Q: What is the target, and where does the binder sit?

A: It is a DUF2116 family Zn-ribbon domain-containing protein from a Flavobacteriales bacterium. The binder, a nanobody, is modelled against a patch of strands and loops toward its C-terminal end. All structures and outcomes here are computed, and none comes from an experiment.

Q: The target sequence is: MEIVYNEIQQCKECGDRLRGRADKRYCHDACRSAFNNRKNKALLDPIKSINMALSRNRKILKEVYDLVGDENSVNVRKLIIKGFLFDYYTHIQDASDGKKYKYCYDFGYVESSNGEYLISKYPVTYL

The starting nanobody is: QVQLVESGGGLVQPGRSLRLSCAASGYDFSEYRMAWYRQAPGKQRELVASISSSGSTKYADSVKGRFTISRDNGKNTVYLQMNSLKPEDTAVYYCNVFPGPYWGQGTQVTVSS

Backbone model:
Amino acid sequence: MEIVYNEIQQCKECGDRLRGRADKRYCHDACRSAFNNRKNKALLDPIKSINMALSRNRKILKEVYDLVGDENSVNVRKLIIKGFLFDYYTHIQDASDGKKYKYCYDFGYVESSNGEYLISKYPVTYL
Amino acid sequence: QVQLVESGGGLVQPGRSLRLSCAASGYDFSEYRMAWYRQAPGKQRELVASISSSGSTKYADSVKGRFTISRDNGKNTVYLQMNSLKPEDTAVYYCNVFPGPYWGQGTQVTVSS
């Protein structure tokens, strides 16, 4: 004799136990709409949006740094093509070469001449 | 914290040699470019030499052929071998995590008869 068990699932929005189909995810349409609306608001959150831009910029700077090393400048087009957002950085640092680098965390950029950029890296310690 | 400690400076006669050392701590030394700068009295601090994480070197024209920068990633140390020293090399020599803001305290090199 086999015993058939009902699966216990919870509404994704309110957390209440769900009855009925095993594939049910919301207790009703209002909960489904609220969950989707809250998810969409999180994607429009300006803090999260800016954090994503900074993280993406850091990834771009690291990729370019690894390709060109610490000796070469890069043409600004290399950053533009990758979608680099020049106004999104965490801080500015005066550097030993006399330039003011903008940093996305541990990678920095500075215009060295018309259309040419230097990419740098320095260690970040505990703040 | 990033710390850089220079040593090996001193008073020497022209034509002699010195070897400077910079002991680094507080960061992953092998991943970063290092540099030596110097500052003579009344002059701006100037780049002397740099060495990349992979060992590629650059030198100021005034020291090419006489100075050699090197690194030992196992000891977290960067070196400056200074041969054929001239009175014009008299300065305080500084270690730097290039091009960042981290400097050592400096070591005095004086080249005089």

Numbering runs sequentially along each chain, not by an antibody scheme. What touches what?

A: The binder's Tyr27, Glu31 and Tyr32, in CDR1, meet the target's Lys121 to Pro123 stretch. Its Arg33 and Lys58 face the target's acidic Asp70 and Glu71, while CDR3 and nearby framework reach target Ser96. Each mutant alters the reference, meaning the best binder so far.

Q: Does Lys58 to Arg, in CDR2, make a better or a worse binder?

A: Neither; it is predicted to be comparable, so the reference stays. Lys rests against target Glu71, and Arg keeps that contact while adding a salt bridge. An exposed ion pair may gain little over contact with water.

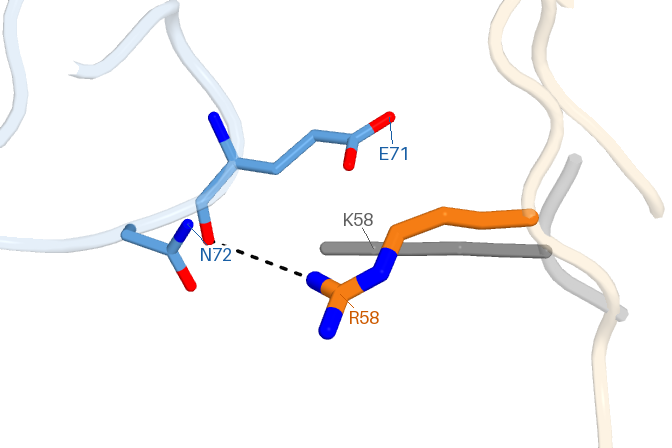
Lys58 to Arg beside target Glu71 and Asn72, with the old side chain gray, the new one orange and target residues blue. Each close-up shows one of several predicted models, with close polar atoms joined by dashes; the discussion ignores those that don't recur across predictions.

Q: Does Ser52 to Asp, also in CDR2, leave the target bound more firmly?

A: No, about as firmly in the model, and Ser stays. Ser only grazes target Asp70, and Asp makes no lasting contact, so there seems little to lose.

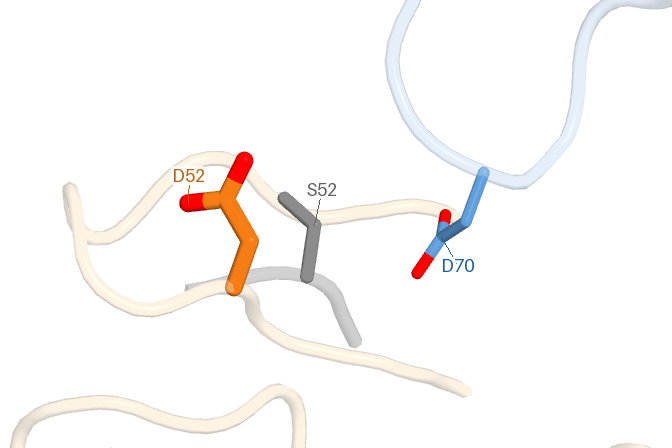
Ser52 to Asp, with target Asp70.

Q: Does Pro99 to Asn, in CDR3, hurt binding?

A: No, it is predicted to help, and this mutant becomes the reference. Pro lies against target Tyr101 and Ser120 and hydrogen-bonds to Ser96 through its backbone. Asn keeps a backbone bond to Ser96 and forms a wider network with target Ser96, Asp97 and Tyr101. Its amide can both donate and accept hydrogen bonds, which may outweigh the binder's Tyr37 and Asn96 losing theirs to target Ser96.

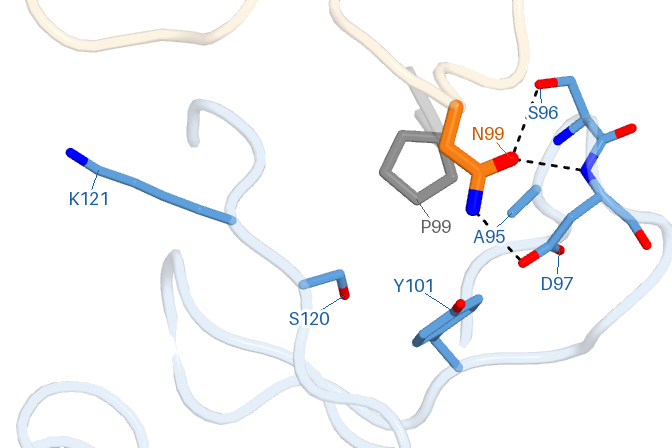
Pro99 to Asn among target Ser96, Asp97, Tyr101 and Ser120.

Q: How does Arg33 to Glu, in CDR1, change binding?

A: It erodes predicted binding and is dropped. Arg forms salt bridges with target Asp70 and Glu71. Glu loses both and puts a negative charge near Asp70, probably turning attraction into repulsion.

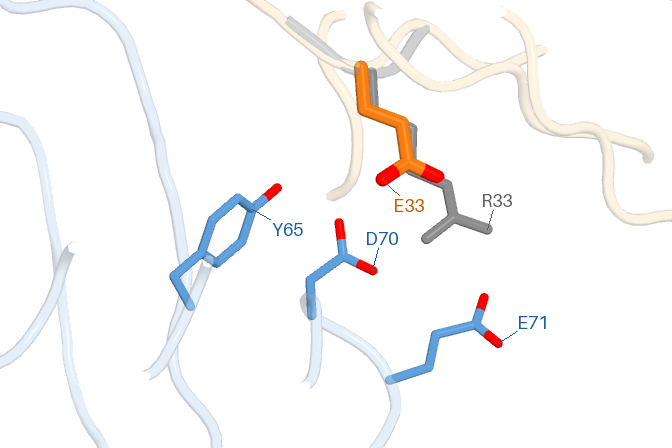
Arg33 to Glu, with target Tyr65, Asp70 and Glu71.

Q: Would Arg33 to Tyr count as affinity maturation?

A: No, predicted affinity falls, and Arg stays. Tyr lies against target Asp70 but cannot form the salt bridges, and new hydrogen bonds from the binder's Tyr37 and Ser50 do not compensate. This acidic loop seems to want a positive partner.

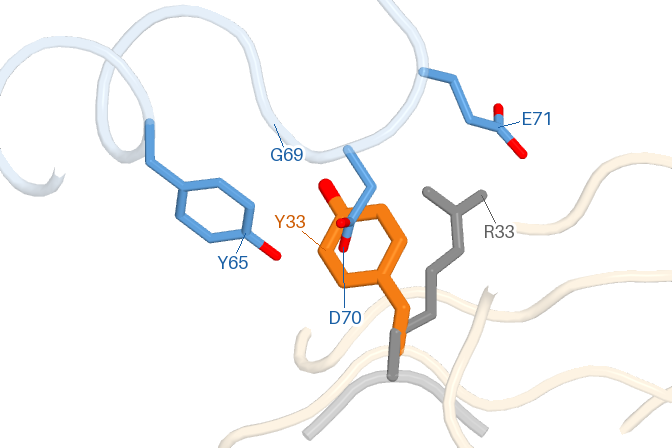
Arg33 to Tyr, with target Tyr65, Asp70 and Glu71.

Q: Does Pro101 to Leu, in CDR3, weaken or strengthen binding?

A: It weakens predicted binding sharply and is discarded. Pro sits against target Gln93 and Tyr122, whereas the Leu mutant cannot be placed reliably. The rigid ring may hold the loop in shape, though no contacts are available to confirm that.

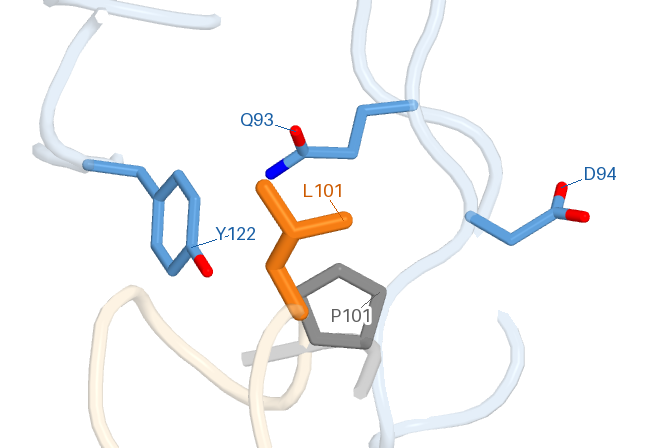
Pro101 to Leu, overlaid on the reference pose, with target Gln93, Asp94 and Tyr122.

Q: Is the binder better or worse with Asn99 to Val?

A: Worse, by prediction, so Asn remains. Val still touches target Asp97 but makes none of the hydrogen bonds to Ser96, Asp97 and Tyr101. A nonpolar side chain appears ill suited to these polar partners.

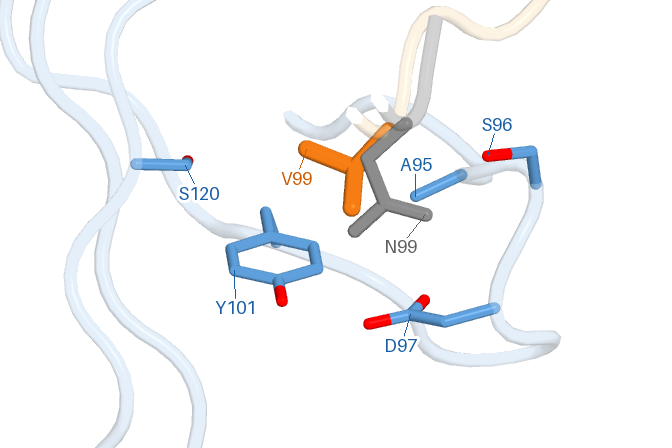
Asn99 to Val among target Ser96, Asp97 and Tyr101.

Q: Is the target held more firmly after Phe98 to Leu, in CDR3?

A: Yes, more firmly in the model, and this is the new reference. Phe lies against target Asp70 and Glu71, while Leu only brushes Tyr65, Gly69 and Ser120. The binder shifts, bringing its Arg33 against target Tyr65 and Gly69 but losing salt bridges to Glu71 and Lys121. The smaller side chain may allow a better overall fit; the contacts alone do not explain the gain.

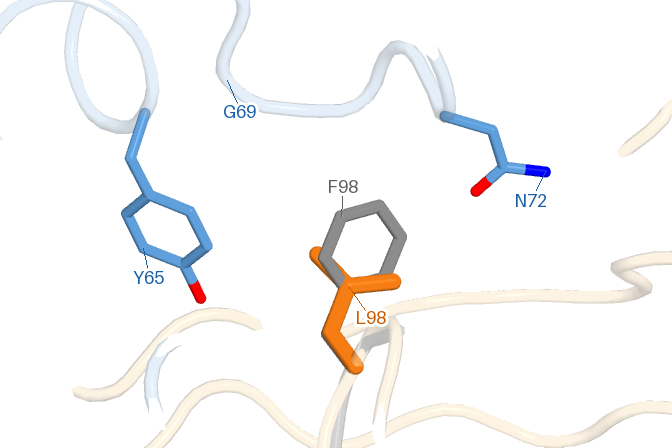
Phe98 to Leu, with the old binder overlaid on the new pose, near target Tyr65, Gly69 and Asn72.

Q: Does it hurt to combine Arg33 to Thr with Val97 to Glu, in CDR3?

A: Yes, predicted binding suffers badly, and neither is kept. Thr hardly reaches target Tyr65 and loses Arg's hydrogen bond to the Gly69 backbone. Glu touches target Tyr122 as Val does, but brings a charge to an aromatic surface. Either mutation could be responsible.

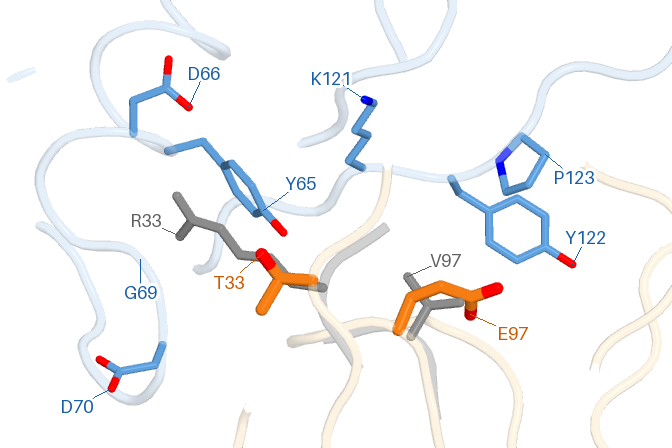
Arg33 to Thr and Val97 to Glu, with target Tyr65, Gly69, Asp70 and Tyr122.

Q: What does Gly100 to Ile, in CDR3, do to binding?

A: It erodes predicted binding severely, so Gly stays. Gly skims target Tyr101, Ser120 and Tyr122, and with Ile no dependable pose emerges. There may be no room for a side chain, or the loop may need glycine's backbone freedom.

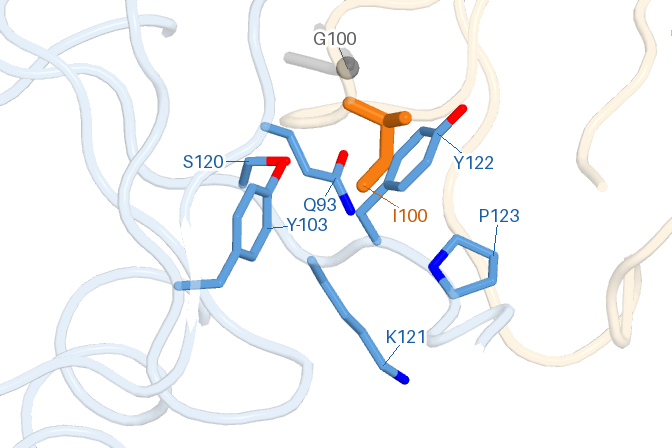
Gly100 to Ile, overlaid on the reference pose, near target Tyr103, Ser120 and Tyr122.

Q: Does Val97 to Ile mature affinity?

A: Yes, predicted affinity rises, making this the reference. Val touches target Tyr122, and Ile reaches Pro123 as well. The extra carbon probably fills space against these two rings while keeping the branched shape.

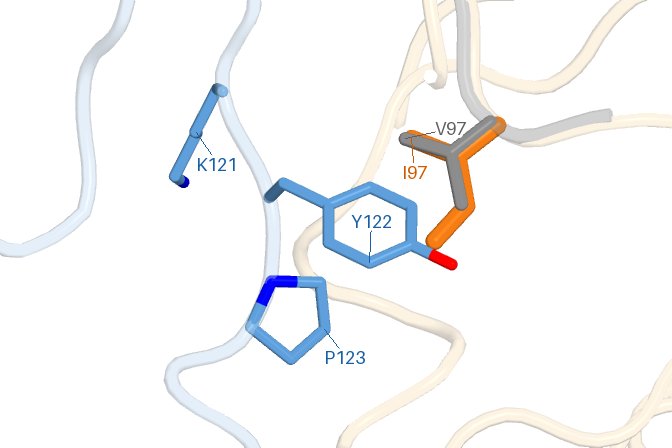
Val97 to Ile beside target Lys121, Tyr122 and Pro123.

Q: Do Ser52 to Lys and Tyr102 to Gln, in CDR3, together weaken or strengthen binding?

A: They strengthen it in the prediction, and both are carried forward. Lys just reaches target Asp70, where Ser has no stable contact. Tyr hydrogen-bonds to target Gln93 and lies against Tyr122; Gln instead bonds to Ser96 and the Asp94 backbone. Complementary charge and the new bonds are both plausible causes, but cannot be separated.

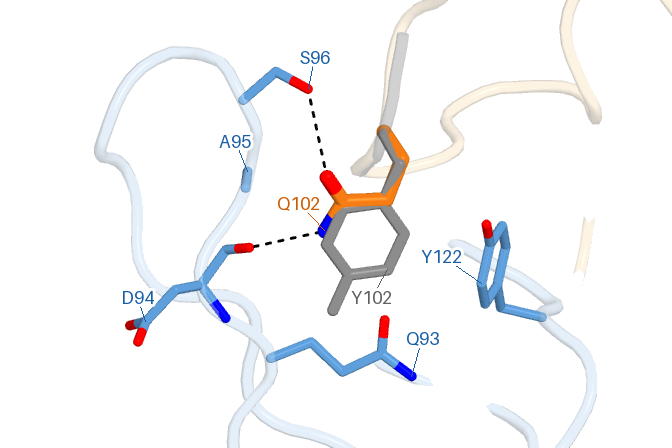
Tyr102 to Gln, with target Gln93, Asp94, Ser96 and Tyr122.

Q: Does Gly100 to Lys give a better or a worse binder?

A: A far worse one, by prediction, and it is dropped. Gly's light contact with target Tyr101, Ser120 and Tyr122 again gives way to an uncertain pose. Since Ile and Lys fare alike, size or backbone geometry probably matters more than charge.

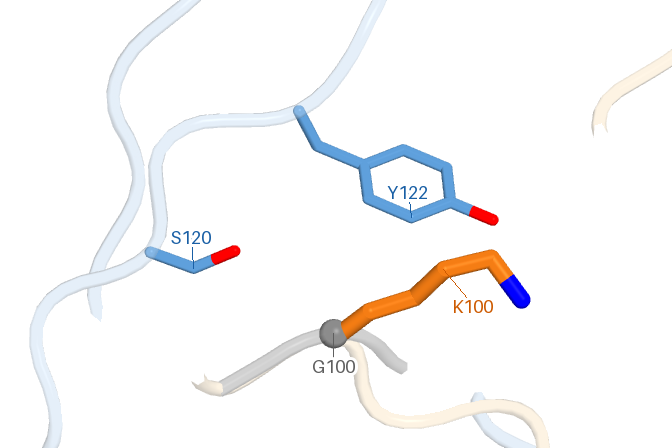
Gly100 to Lys, overlaid on the reference pose, with target Ser120 and Tyr122.

Q: Does Arg33 to Pro tighten the hold on the target?

A: No, the modelled hold is much looser, and Arg stays. Arg now lies against target Tyr65 and forms a salt bridge with Asp70. Pro scarcely touches Tyr65, and the binder's Ser50 and Leu98 lose Asp70 too. Reach and positive charge both seem to count.

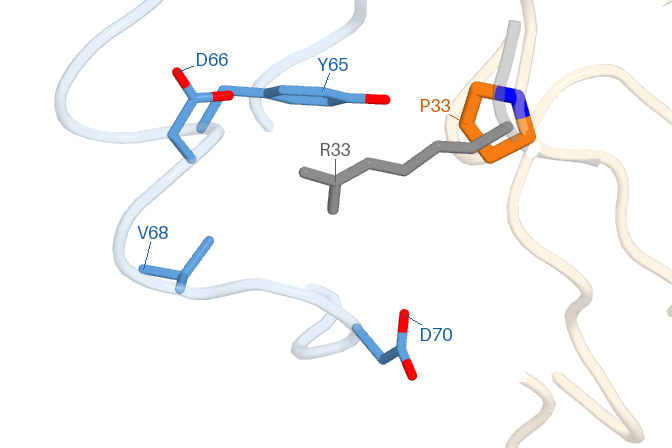
Arg33 to Pro, with target Tyr65, Asp66 and Asp70.

Q: Does Gln102 to Ile hurt binding?

A: No, it is predicted to be essentially neutral, so Gln remains. Ile trades hydrogen bonds to target Asp94 and Ser96 for packing against Ala95. Those bonds therefore look replaceable.

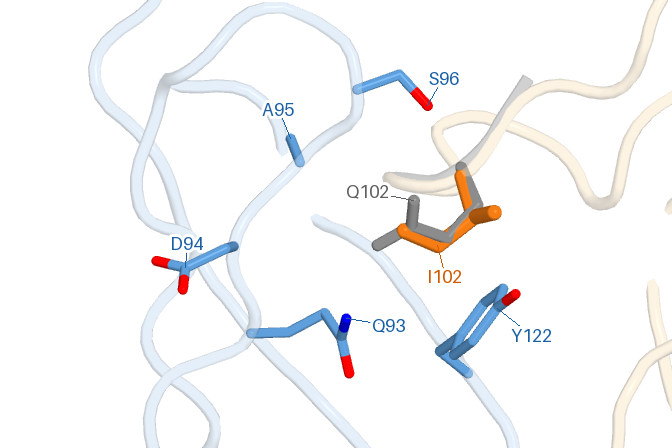
Gln102 to Ile beside target Asp94, Ala95 and Ser96.

Q: How does pairing Tyr27 to Gln with Tyr32 to Ile change binding?

A: It erodes predicted binding heavily, and both tyrosines stay. Gln still touches target Pro123 and adds a hydrogen bond to Thr125, while Ile still meets Lys121, Tyr122 and Pro123. Elsewhere, the binder's Glu31 and Asn99 lose backbone bonds to target Lys121 and Ser120, though other bonds form. The broad rings may seat CDR1 better, but the contacts explain the loss poorly, and neither mutation is isolated.

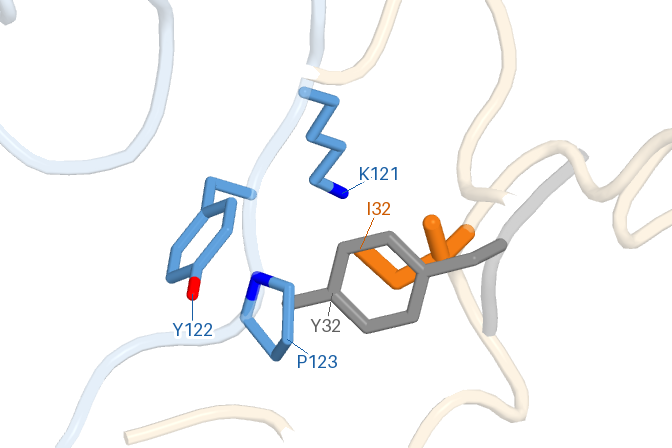
Tyr32 to Ile against target Lys121, Tyr122 and Pro123.

Q: Would Lys58 to Tyr be an affinity-maturing mutation?

A: Yes, it matures predicted affinity and becomes the reference. By now Lys only skims target Gly69, Asp70 and Glu71, whereas Tyr settles against Glu71. Given the neutral result for Arg earlier, packing may matter more than charge here.

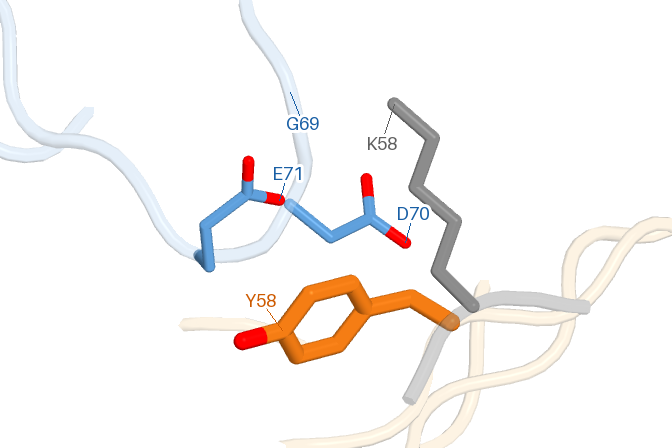
Lys58 to Tyr, with target Gly69, Asp70 and Glu71.

Q: Does Asn99 to Ser weaken or strengthen binding?

A: It weakens predicted binding greatly, so Asn is kept. In this pose Asn lies against target Leu118 and Ser120 and hydrogen-bonds to Ser120 and the Ile119 backbone. Ser retains only the Ser120 contacts, and the binder's Arg33 loses salt bridges to target Asp66 and Asp70. Ser is polar but probably too short.

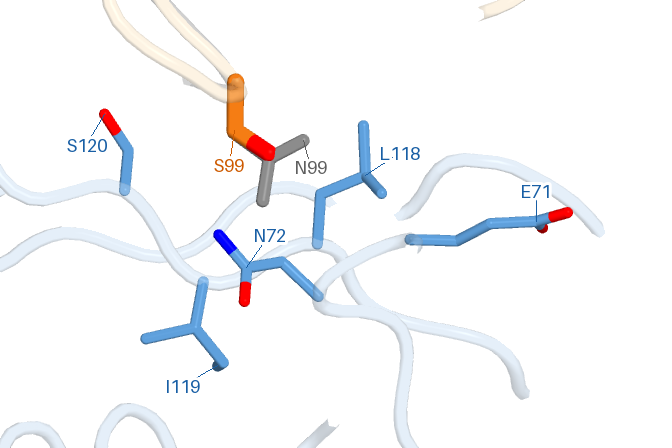
Asn99 to Ser, with target Leu118, Ile119 and Ser120.

Q: Which design is best overall?

A: The one carrying Ser52 to Lys, Lys58 to Tyr, Val97 to Ile, Phe98 to Leu, Pro99 to Asn and Tyr102 to Gln. It is predicted to bind far better than the start, with a confidently modelled interface.

Its sequence is: QVQLVESGGGLVQPGRSLRLSCAASGYDFSEYRMAWYRQAPGKQRELVASIKSSGSTYYADSVKGRFTISRDNGKNTVYLQMNSLKPEDTAVYYCNILNGPQWGQGTQVTVSS

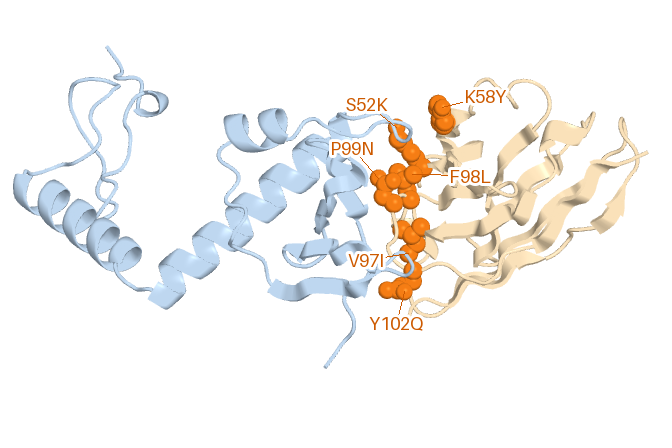
The final complex, with the target pale blue, the binder pale orange and side chains that differ from the start as orange spheres.

Q: What does this target want from a binder?

A: The predictions favor a long, positive Arg33 facing the target's Tyr65, Asp66 and Asp70, with Tyr58 against target Glu71. Over target Tyr122 and Pro123, they favor the binder's hydrophobic Ile97 and keeping Tyr27 and Tyr32 as a pair. In CDR3 they prefer Leu to Phe at 98, an Asn99 amide that reaches the target's Leu118 to Ser120 strand, and an intact Gly100 and Pro101. Binder positions 52 and 102 look more tolerant. They argue against acidic or uncharged residues at 33, nonpolar or shorter ones at 99, bulk at 100, and swapping Pro101 for Leu.